The target is FAD assembly factor SdhE from Alphaproteobacteria.

Target sequence: MTGNNPQVETEEPIENWRKRLTFRAWHRGTREMDLLMGSFAEKYIGGFDRTDLAFFEEILMNNDPDVYDWISGRKEPSAEISSKVLDLLLAHRFVEGGK

Starting nanobody, numbered sequentially rather than by an antibody scheme: QVQLVESGGGSVQAGGSLRLSCAASGNIRSFHAVGWFRQAPGKEREGVAALFLLLLLTYYADSVKGRFTVSLDNAKNTVYLQMNSLKPEDTALYYCAATDELIDADEIREEDYDYWGQGTQVTVSA

The two are predicted to dock like this:
């Protein structure tokens, strides 16, 4: 059971899925990754369809050092992880704290 | 083989200011964080301040908050530590350190940093 209605096959209601991924985005374990991933989710996740959510969930399953390397440009993501959601993430800027 | 070189140390009266520089031989943006540490005679080395380069966040030890500021000059490939309202307790050998591993921006732990400068002396007289 992945949704509120047990008669729905195995699919979670989309809003529950959005909430779950938003929580994971905010709880990466380092302040910078929390802020970057969480703010990305807050900006985009309401417009994600189920295909987009699946792409985002896959990104969130990667270790933060790998995701950091993609965002920073230190490494190129593999074709396997590439998606329109990853493209949005790599373009996302949370630069509010210029020091 | 990035090397870090500190400069700007010296002697100053209490209440004075100094600016330390940490120059990197390679691209400083290749690091995740640049930190400043200090070691007073007979004491353990302690974290002072850090700049986290993904989002340009900063962290400061409680003993220096409001007095010290860390900043980056990309064009000069240099991180600065501006030290104001200096106290005799700030007397120490100051080290610049860096890591290319993802670490938390809410703390400064010596074991997280792999690249170290030789240190620059700061002496604050009463």
């Amino acid at each position: 059971m992945t949704g509120n209605n047990p008669q729905v096959e195995t699919e979670e209601p989309i809003e529950n899925w959005r909430k779950r991924l938003t929580f994971r985005a905010w709880h990466r374990g380092t302040r910078e990754m929390d802020l970057l991933m969480g703010s990305f989710a807050e900006k985009y996740i309401g417009g994600f369809d189920r295909t987009d959510l699946a792409f985002f969930e896959e990104i969130l399953m990667n270790n933060d050092p790998d995701v950091y390397d993609w965002i920073s440009g230190r490494k190129e993501p593999s074709a396997e992880i590439s998606s329109k959601v990853l493209d949005l993430l790599l373009a996302h800027r949370f630069v509010e704290g210029g020091k | 083989q990035v090397q870090l070189v500190e400069s700007g140390g010296g002697s100053v009266q209490a209440g004075g200011s100094l600016r330390l520089s940490c120059a990197a031989s390679g691209n400083i943006r290749s690091f995740h964080a640049v930190g400043w540490f200090r070691q007073a005679p007979g004491k353990e080395r302690e974290g002072v301040a850090a700049l986290f380069l993904l989002l340009l966040l900063t962290y400061y030890a409680d003993s220096v908050k409001g007095r010290f500021t860390v900043s980056l000059d990309n064009a000069k490939n240099t991180v600065y530590l501006q030290m104001n309202s200096l106290k005799p307790e700030d007397t120490a050998l100051y080290y610049c350190a860096a890591t290319d591993e993802l670490i938390d921006a809410d703390e400064i732990r010596e074991e997280d940093y792999d690249y170290w400068g030789q240190g620059t002396q700061v002496t604050v007289s009463a």

All structures and binding effects described here are computed predictions, not measurements.

In CDR2, the binder's Leu55 rests against target Glu32, Leu35 and Phe94, and its backbone hydrogen-bonds to Glu32. Could Leu55Asn strengthen binding?

Result: No, it is predicted to weaken binding, and the starting design remains the current lead. Asn55 hydrogen-bonds to target Glu32 and the Phe94 backbone but leaves Leu35, while binder Phe52 and Leu54 lose Glu32. An amide may be too polar for this partly hydrophobic patch.

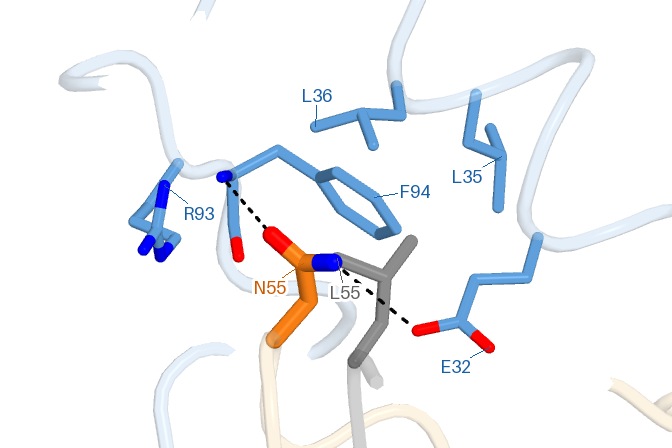
Leu55Asn near target Glu32, Leu35 and Phe94, with the old side chain gray, the new one orange and target residues blue. Throughout, dashed lines are the polar contacts of just the one model drawn; the text goes by what most predictions agree on, which may be fewer bonds.

Next door, the binder's Leu54 touches target Glu32 and Tyr68, with a backbone hydrogen bond to Glu32. Would you rate Leu54Tyr as positive, negative or null for affinity?

Result: Null, by prediction, so it is not kept. The larger ring reaches target Leu36, Ile71 and Ser72 and retains Tyr68, but several contacts with Glu32 disappear. The gains and losses probably cancel.

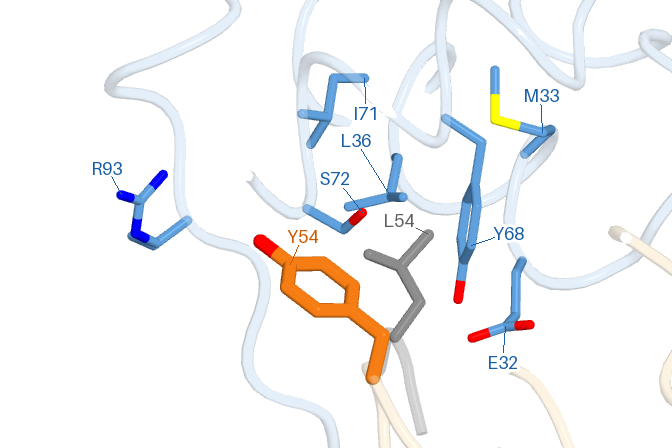
Leu54Tyr among target Glu32, Leu36, Tyr68, Ile71 and Ser72.

Return to the binder's Leu55, set against target Glu32, Leu35 and Phe94. Does Leu55Thr reduce affinity?

Result: No, predicted affinity rises greatly, and this design becomes the current lead. Thr55 hydrogen-bonds to target Glu32, lies against Leu36 and forms a backbone-to-backbone hydrogen bond with Glu96. Asparagine also bonded to Glu32, so that bond alone is an unlikely explanation. Threonine's compact, branched shape, offering both a hydroxyl and a methyl, may seat the loop better.

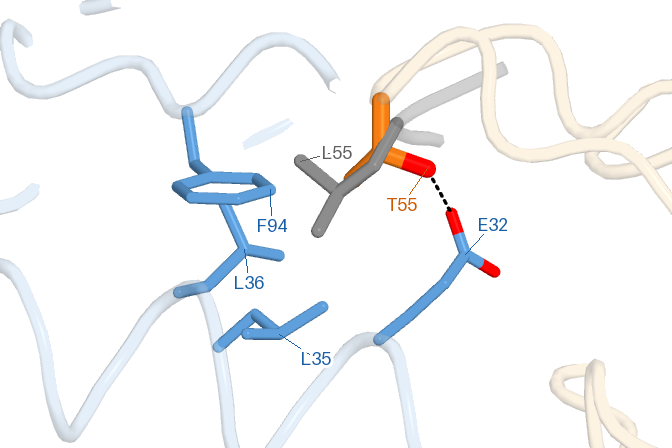
Leu55Thr beside target Glu32, Leu35, Leu36 and Phe94.

In CDR1, the binder's His32 now contacts target Tyr68 and Arg74 and hydrogen-bonds to Asp69. Does His32Phe improve complementarity at the interface?

Result: No, modelled binding worsens sharply. Phe32 touches target Glu32 and Tyr68 but cannot bond to Asp69, and binder Asp100 loses its salt bridge to Arg74. A large ring with no polar atoms seems poorly suited to these charged neighbors.

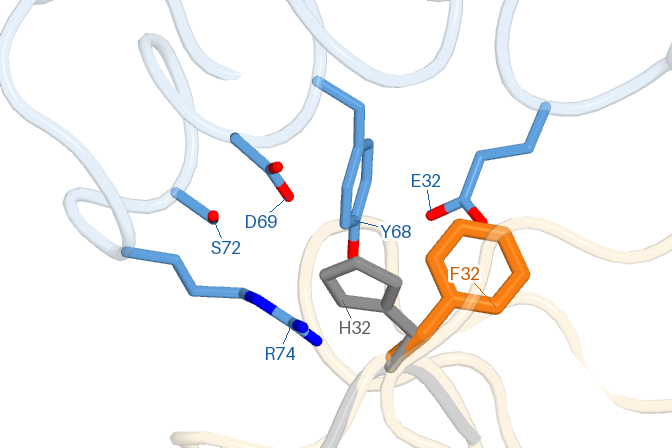
His32Phe near target Glu32, Tyr68, Asp69 and Arg74.

In CDR3, the binder's Asp106 lies against target Arg31 and forms a salt bridge with it. Would you expect Asp106Asn to help the binder engage the target?

Result: No, predicted engagement is essentially unaffected, and Asp106 stays. Asn106 still touches Arg31 without the salt bridge, while binder Thr58 and Asp104 gain hydrogen bonds to that arginine. Either the charge pair contributes little or the new bonds make up for it.

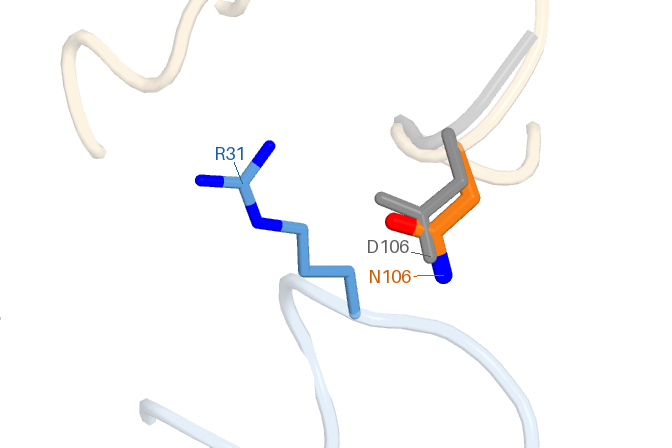
Asp106Asn beside target Arg31.

The binder's Ala105 also touches target Arg31. True or false: relative to the current lead, Ala105Arg would favor binding?

Result: False; it is predicted to disfavor binding strongly. Arg105 finds no lasting partner on the target, and binder Asp106 loses its salt bridge. A long, positive side chain is plausibly repelled by Arg31, and may unsettle the loop around it.

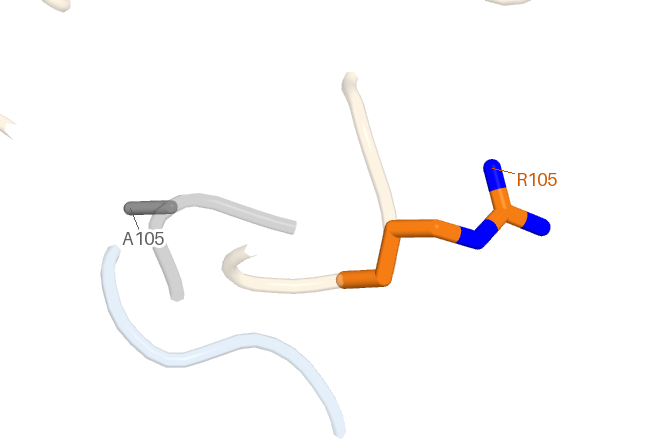
Ala105Arg, with the old binder overlaid on the new pose and no target residue near enough to draw.

The binder's Leu102, in CDR3, sits among target Met33, Asp64, Pro65 and Tyr68. Could Leu102Phe boost binding?

Result: Yes, predicted binding improves, and Phe102 joins Thr55 in the current lead. The ring keeps those neighbors and adds target Thr30, while binder His32 gains a hydrogen bond to Arg74. Methionine, proline and tyrosine all pack well against aromatic rings, and phenylalanine probably fills this site more completely.

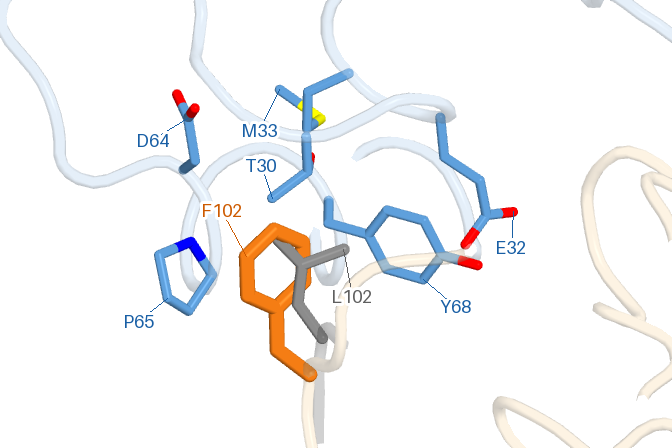
Leu102Phe among target Thr30, Met33, Asp64, Pro65 and Tyr68.

The binder's Phe52, in CDR2, touches only target Glu32. Is Phe52Leu positive, negative or null for affinity?

Result: Null in the prediction, so Phe52 stays. Leu52 makes the same contact, and binder Thr55 reaches target Phe94, although binder His32 loses its hydrogen bonds. Covering the glutamate apparently does not require a ring.

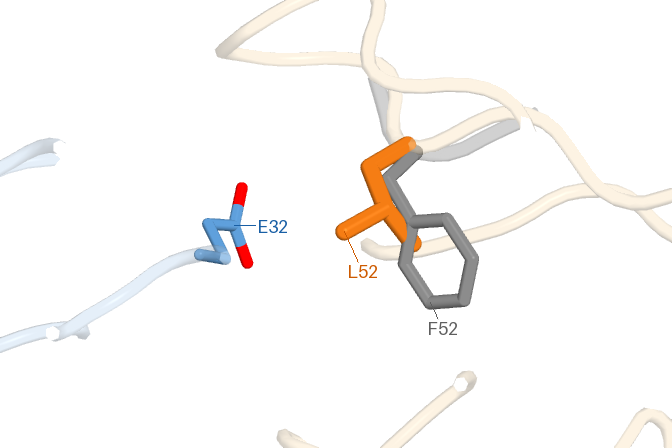
Phe52Leu beside target Glu32.

In the current lead, the binder's His32 rests on target Tyr68 and Arg74 and hydrogen-bonds to Asp69 and Arg74. Does His32Val reduce affinity?

Result: Yes, computed affinity falls steeply. Val32 still touches Tyr68 and Arg74, but its side chain cannot form hydrogen bonds. Binder residues 104 to 106 also lose contacts with target Arg31. In this design, histidine's polar bonds may help hold the whole pose in place.

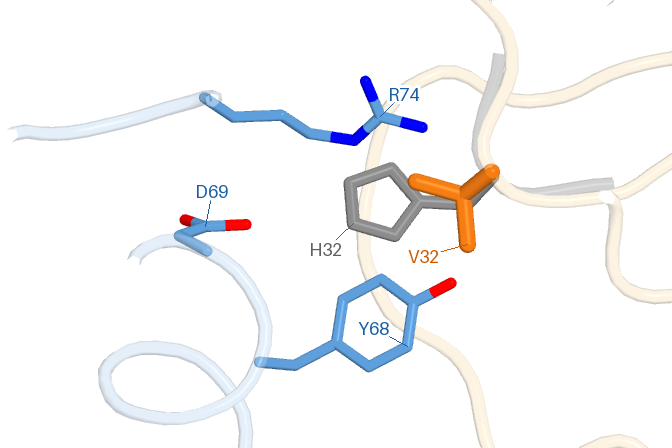
His32Val near target Tyr68, Asp69 and Arg74.

The binder's Leu56, in CDR2, leans on target Val95. Does Leu56Ser improve the fit to the target?

Result: No, predicted binding is about unchanged, and the substitution is not kept. Ser56 makes no persistent contact, and binder Thr55 and Leu57 lose their links to target Glu96. These contacts at the edge of the site seem dispensable here.

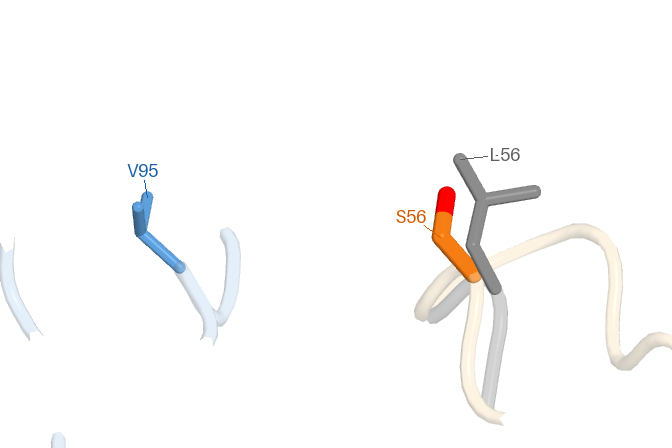
Leu56Ser near target Val95.

Now consider four binder positions together. Phe52 touches target Glu32, and Leu57 touches Arg31, Glu32, Leu35 and Glu96. Asp100 forms a salt bridge with target Arg74, while Asp104 contacts Thr30 and bonds to the Arg31 backbone. Would you expect Phe52Leu/Leu57Phe/Asp100Gly/Asp104Tyr to help engagement?

Result: No, the combination is predicted to hinder it. Leu52 keeps target Glu32, Phe57 adds Phe94, Gly100 holds Arg74 only through its backbone, and Tyr104 moves to Pro65. Binder His32 also loses Asp69 and Arg74. The thinner polar network may be responsible, but no single substitution can be blamed.

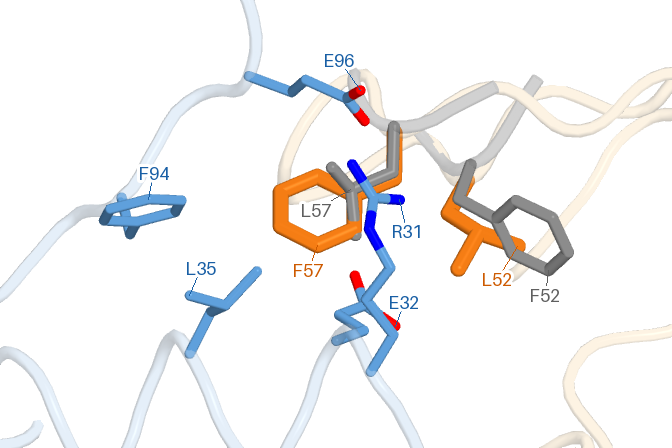
Leu57Phe and Phe52Leu near target Arg31, Glu32, Leu35, Phe94 and Glu96.

The binder's His32 bonds to target Asp69 and Arg74 and touches Tyr68, while its neighbor Ala33 has no regular contact. Binder Phe52 meets target Glu32, and Leu56 meets Val95. True or false: His32Val/Ala33Ser/Phe52Leu/Leu56Ser would favor binding over the current lead?

Result: True. Predicted binding improves, and all four substitutions enter the current lead. Val32 lies against target Tyr68 and Arg74, Leu52 keeps Glu32, Ser56 only grazes Val95 and Glu96, and Ser33 stays off the target. Binder Thr55 gains Phe94, and Asp106 takes over from Asp104 at Thr30 and the Arg31 backbone.

Singly, His32Val was strongly unfavorable, Phe52Leu and Leu56Ser were neutral, and Ala33Ser is untested. The substitutions therefore seem to depend on one another, perhaps through loop shape, though the contacts do not show how.

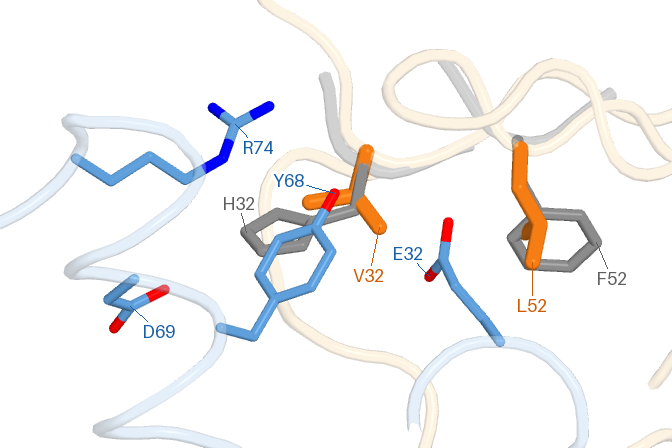
His32Val and Phe52Leu near target Glu32, Tyr68, Asp69 and Arg74.

In this new setting, the binder's Phe102 contacts target Met33, Asp64, Pro65 and Tyr68. Could going back with Phe102Leu boost binding?

Result: No, predicted binding declines, so Phe102 stays. Leu102 touches the same residues, but binder Phe31 and Val32 lose target Arg74, and Thr55 loses its backbone bond to Glu96. Phenylalanine has now outperformed leucine in two settings, which suggests that fuller packing matters even when the neighbors are identical.

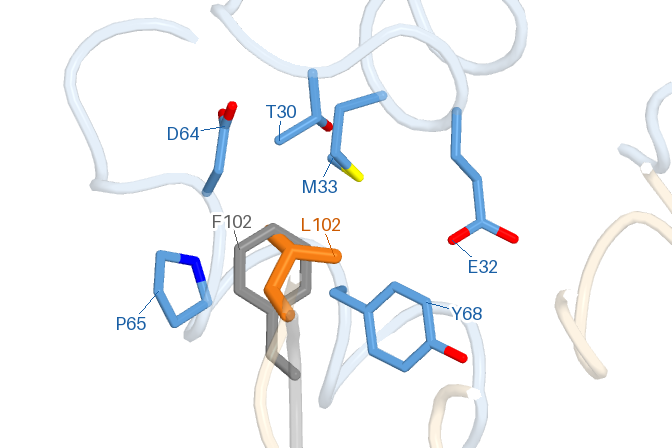
Phe102Leu among target Met33, Asp64, Pro65 and Tyr68.

Stay with the binder's Phe102 and its place between target Met33, Asp64, Pro65 and Tyr68. How would you rate Phe102Asp for affinity: positive, negative or null?

Result: Strongly negative, according to the prediction. Asp102 gives up the ring's packing and brings a negative charge close to target Glu32 and Asp64. Lost hydrophobic contact and charge repulsion probably compound each other.

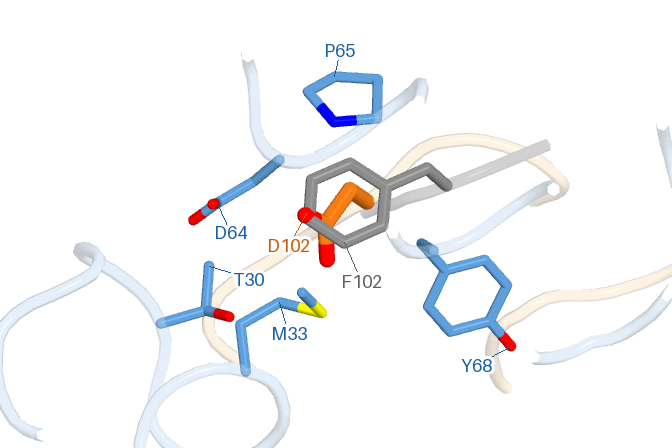
Phe102Asp near target Met33, Asp64, Pro65 and Tyr68.

The binder's Asp106 now touches target Thr30 and Arg31 and hydrogen-bonds to the Arg31 backbone. Does Asp106Tyr reduce affinity?

Result: Yes, predicted affinity drops by a wide margin. Yet Tyr106 keeps those interactions, adds target Gly29 and hydrogen-bonds to Asp34, so the contacts do not explain the outcome. Since asparagine was tolerated earlier, bulk is a more plausible cause than the lost charge.

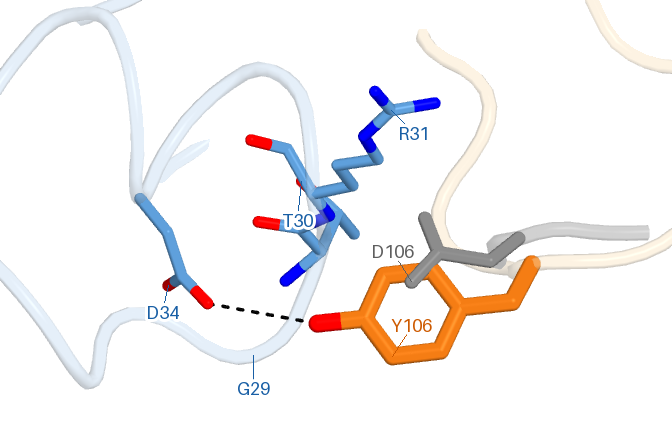
Asp106Tyr beside target Gly29, Thr30, Arg31 and Asp34.

Binder Leu54 touches target Tyr68 and Ser72, while Thr55 bonds to Glu32 and the Glu96 backbone and rests on Leu36 and Phe94. Binder Phe102 occupies the site around target Met33 and Tyr68, and Asp106 holds Thr30 and Arg31. Does Leu54Tyr/Thr55Val/Phe102Tyr/Asp106Lys improve complementarity?

Result: No, modelled binding is much worse. Tyr54 adds target Leu36 and Ile71, and Tyr102 hydrogen-bonds to Thr30. However, Val55 lacks the hydroxyl that bonded to Glu32, and Lys106 comes away from the target, possibly repelled by Arg31. These two losses are reasonable suspects, but neither is tested alone.

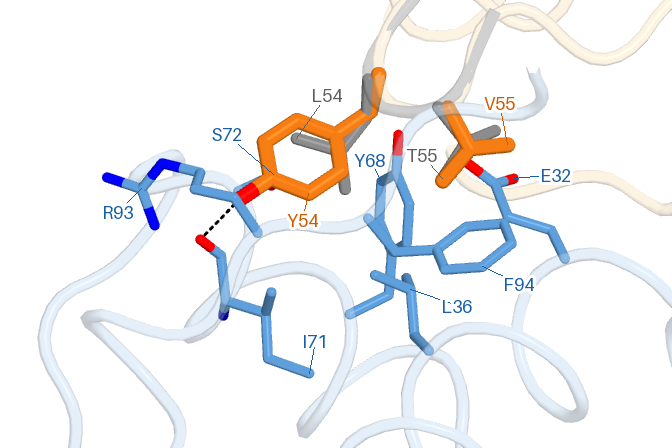
Leu54Tyr and Thr55Val among target Glu32, Leu36, Tyr68, Ile71, Ser72 and Phe94.

The binder's Val32 lies against target Tyr68 and Arg74. Would you expect Val32His, which restores the original residue, to help engagement?

Result: No, it is expected to hinder engagement, and Val32 stays. His32 keeps target Tyr68 and bonds to Glu32, without recovering its earlier bonds to Asp69 and Arg74. Binder Asp100 gains a salt bridge to Arg74, but Ser30 and Phe31 lose their backbone bonds to it. With Ser33, Leu52 and Ser56 present, the smaller valine may let the CDR1 backbone approach that arginine.

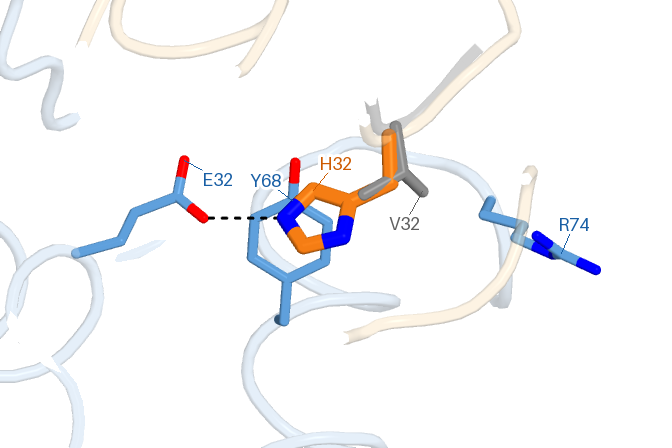
Val32His near target Glu32, Tyr68 and Arg74.

The best design overall carries His32Val/Ala33Ser/Phe52Leu/Leu55Thr/Leu56Ser/Leu102Phe. It is predicted to bind far better than the starting nanobody, and its interface is modelled with confidence.

Final sequence: QVQLVESGGGSVQAGGSLRLSCAASGNIRSFVSVGWFRQAPGKEREGVAALLLLTSLTYYADSVKGRFTVSLDNAKNTVYLQMNSLKPEDTALYYCAATDEFIDADEIREEDYDYWGQGTQVTVSA

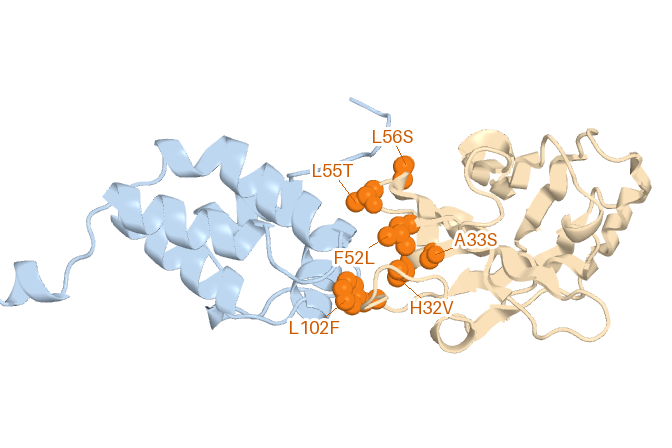
The final complex, with the target pale blue, the binder pale orange and side chains that differ from the start shown as orange spheres.

So what does SdhE want from a binder? The predictions favor threonine at binder position 55, where a compact side chain bonds to target Glu32 and packs against Leu36 and Phe94. Leucines at binder positions 52, 54 and 57 cover the surrounding surface, with no sign that rings there do better. At position 102, they favor phenylalanine against target Met33, Pro65 and Tyr68.

Two target arginines complete the site. Arg74 is held by the backbone of binder residues 30 and 31, alongside Val32, which is favored only within the combination that includes Ser33, Leu52 and Ser56. Without those partners, histidine is preferred. Target Arg31 is held by binder Leu57, the Thr58 backbone and a small polar residue at 106, here aspartate.

The predictions argue against asparagine at binder position 55, phenylalanine at 32, a negative charge at 102, a bulky ring at 106 and positive side chains facing target Arg31. They favor close fit and compatible charge over the mere addition of contacts.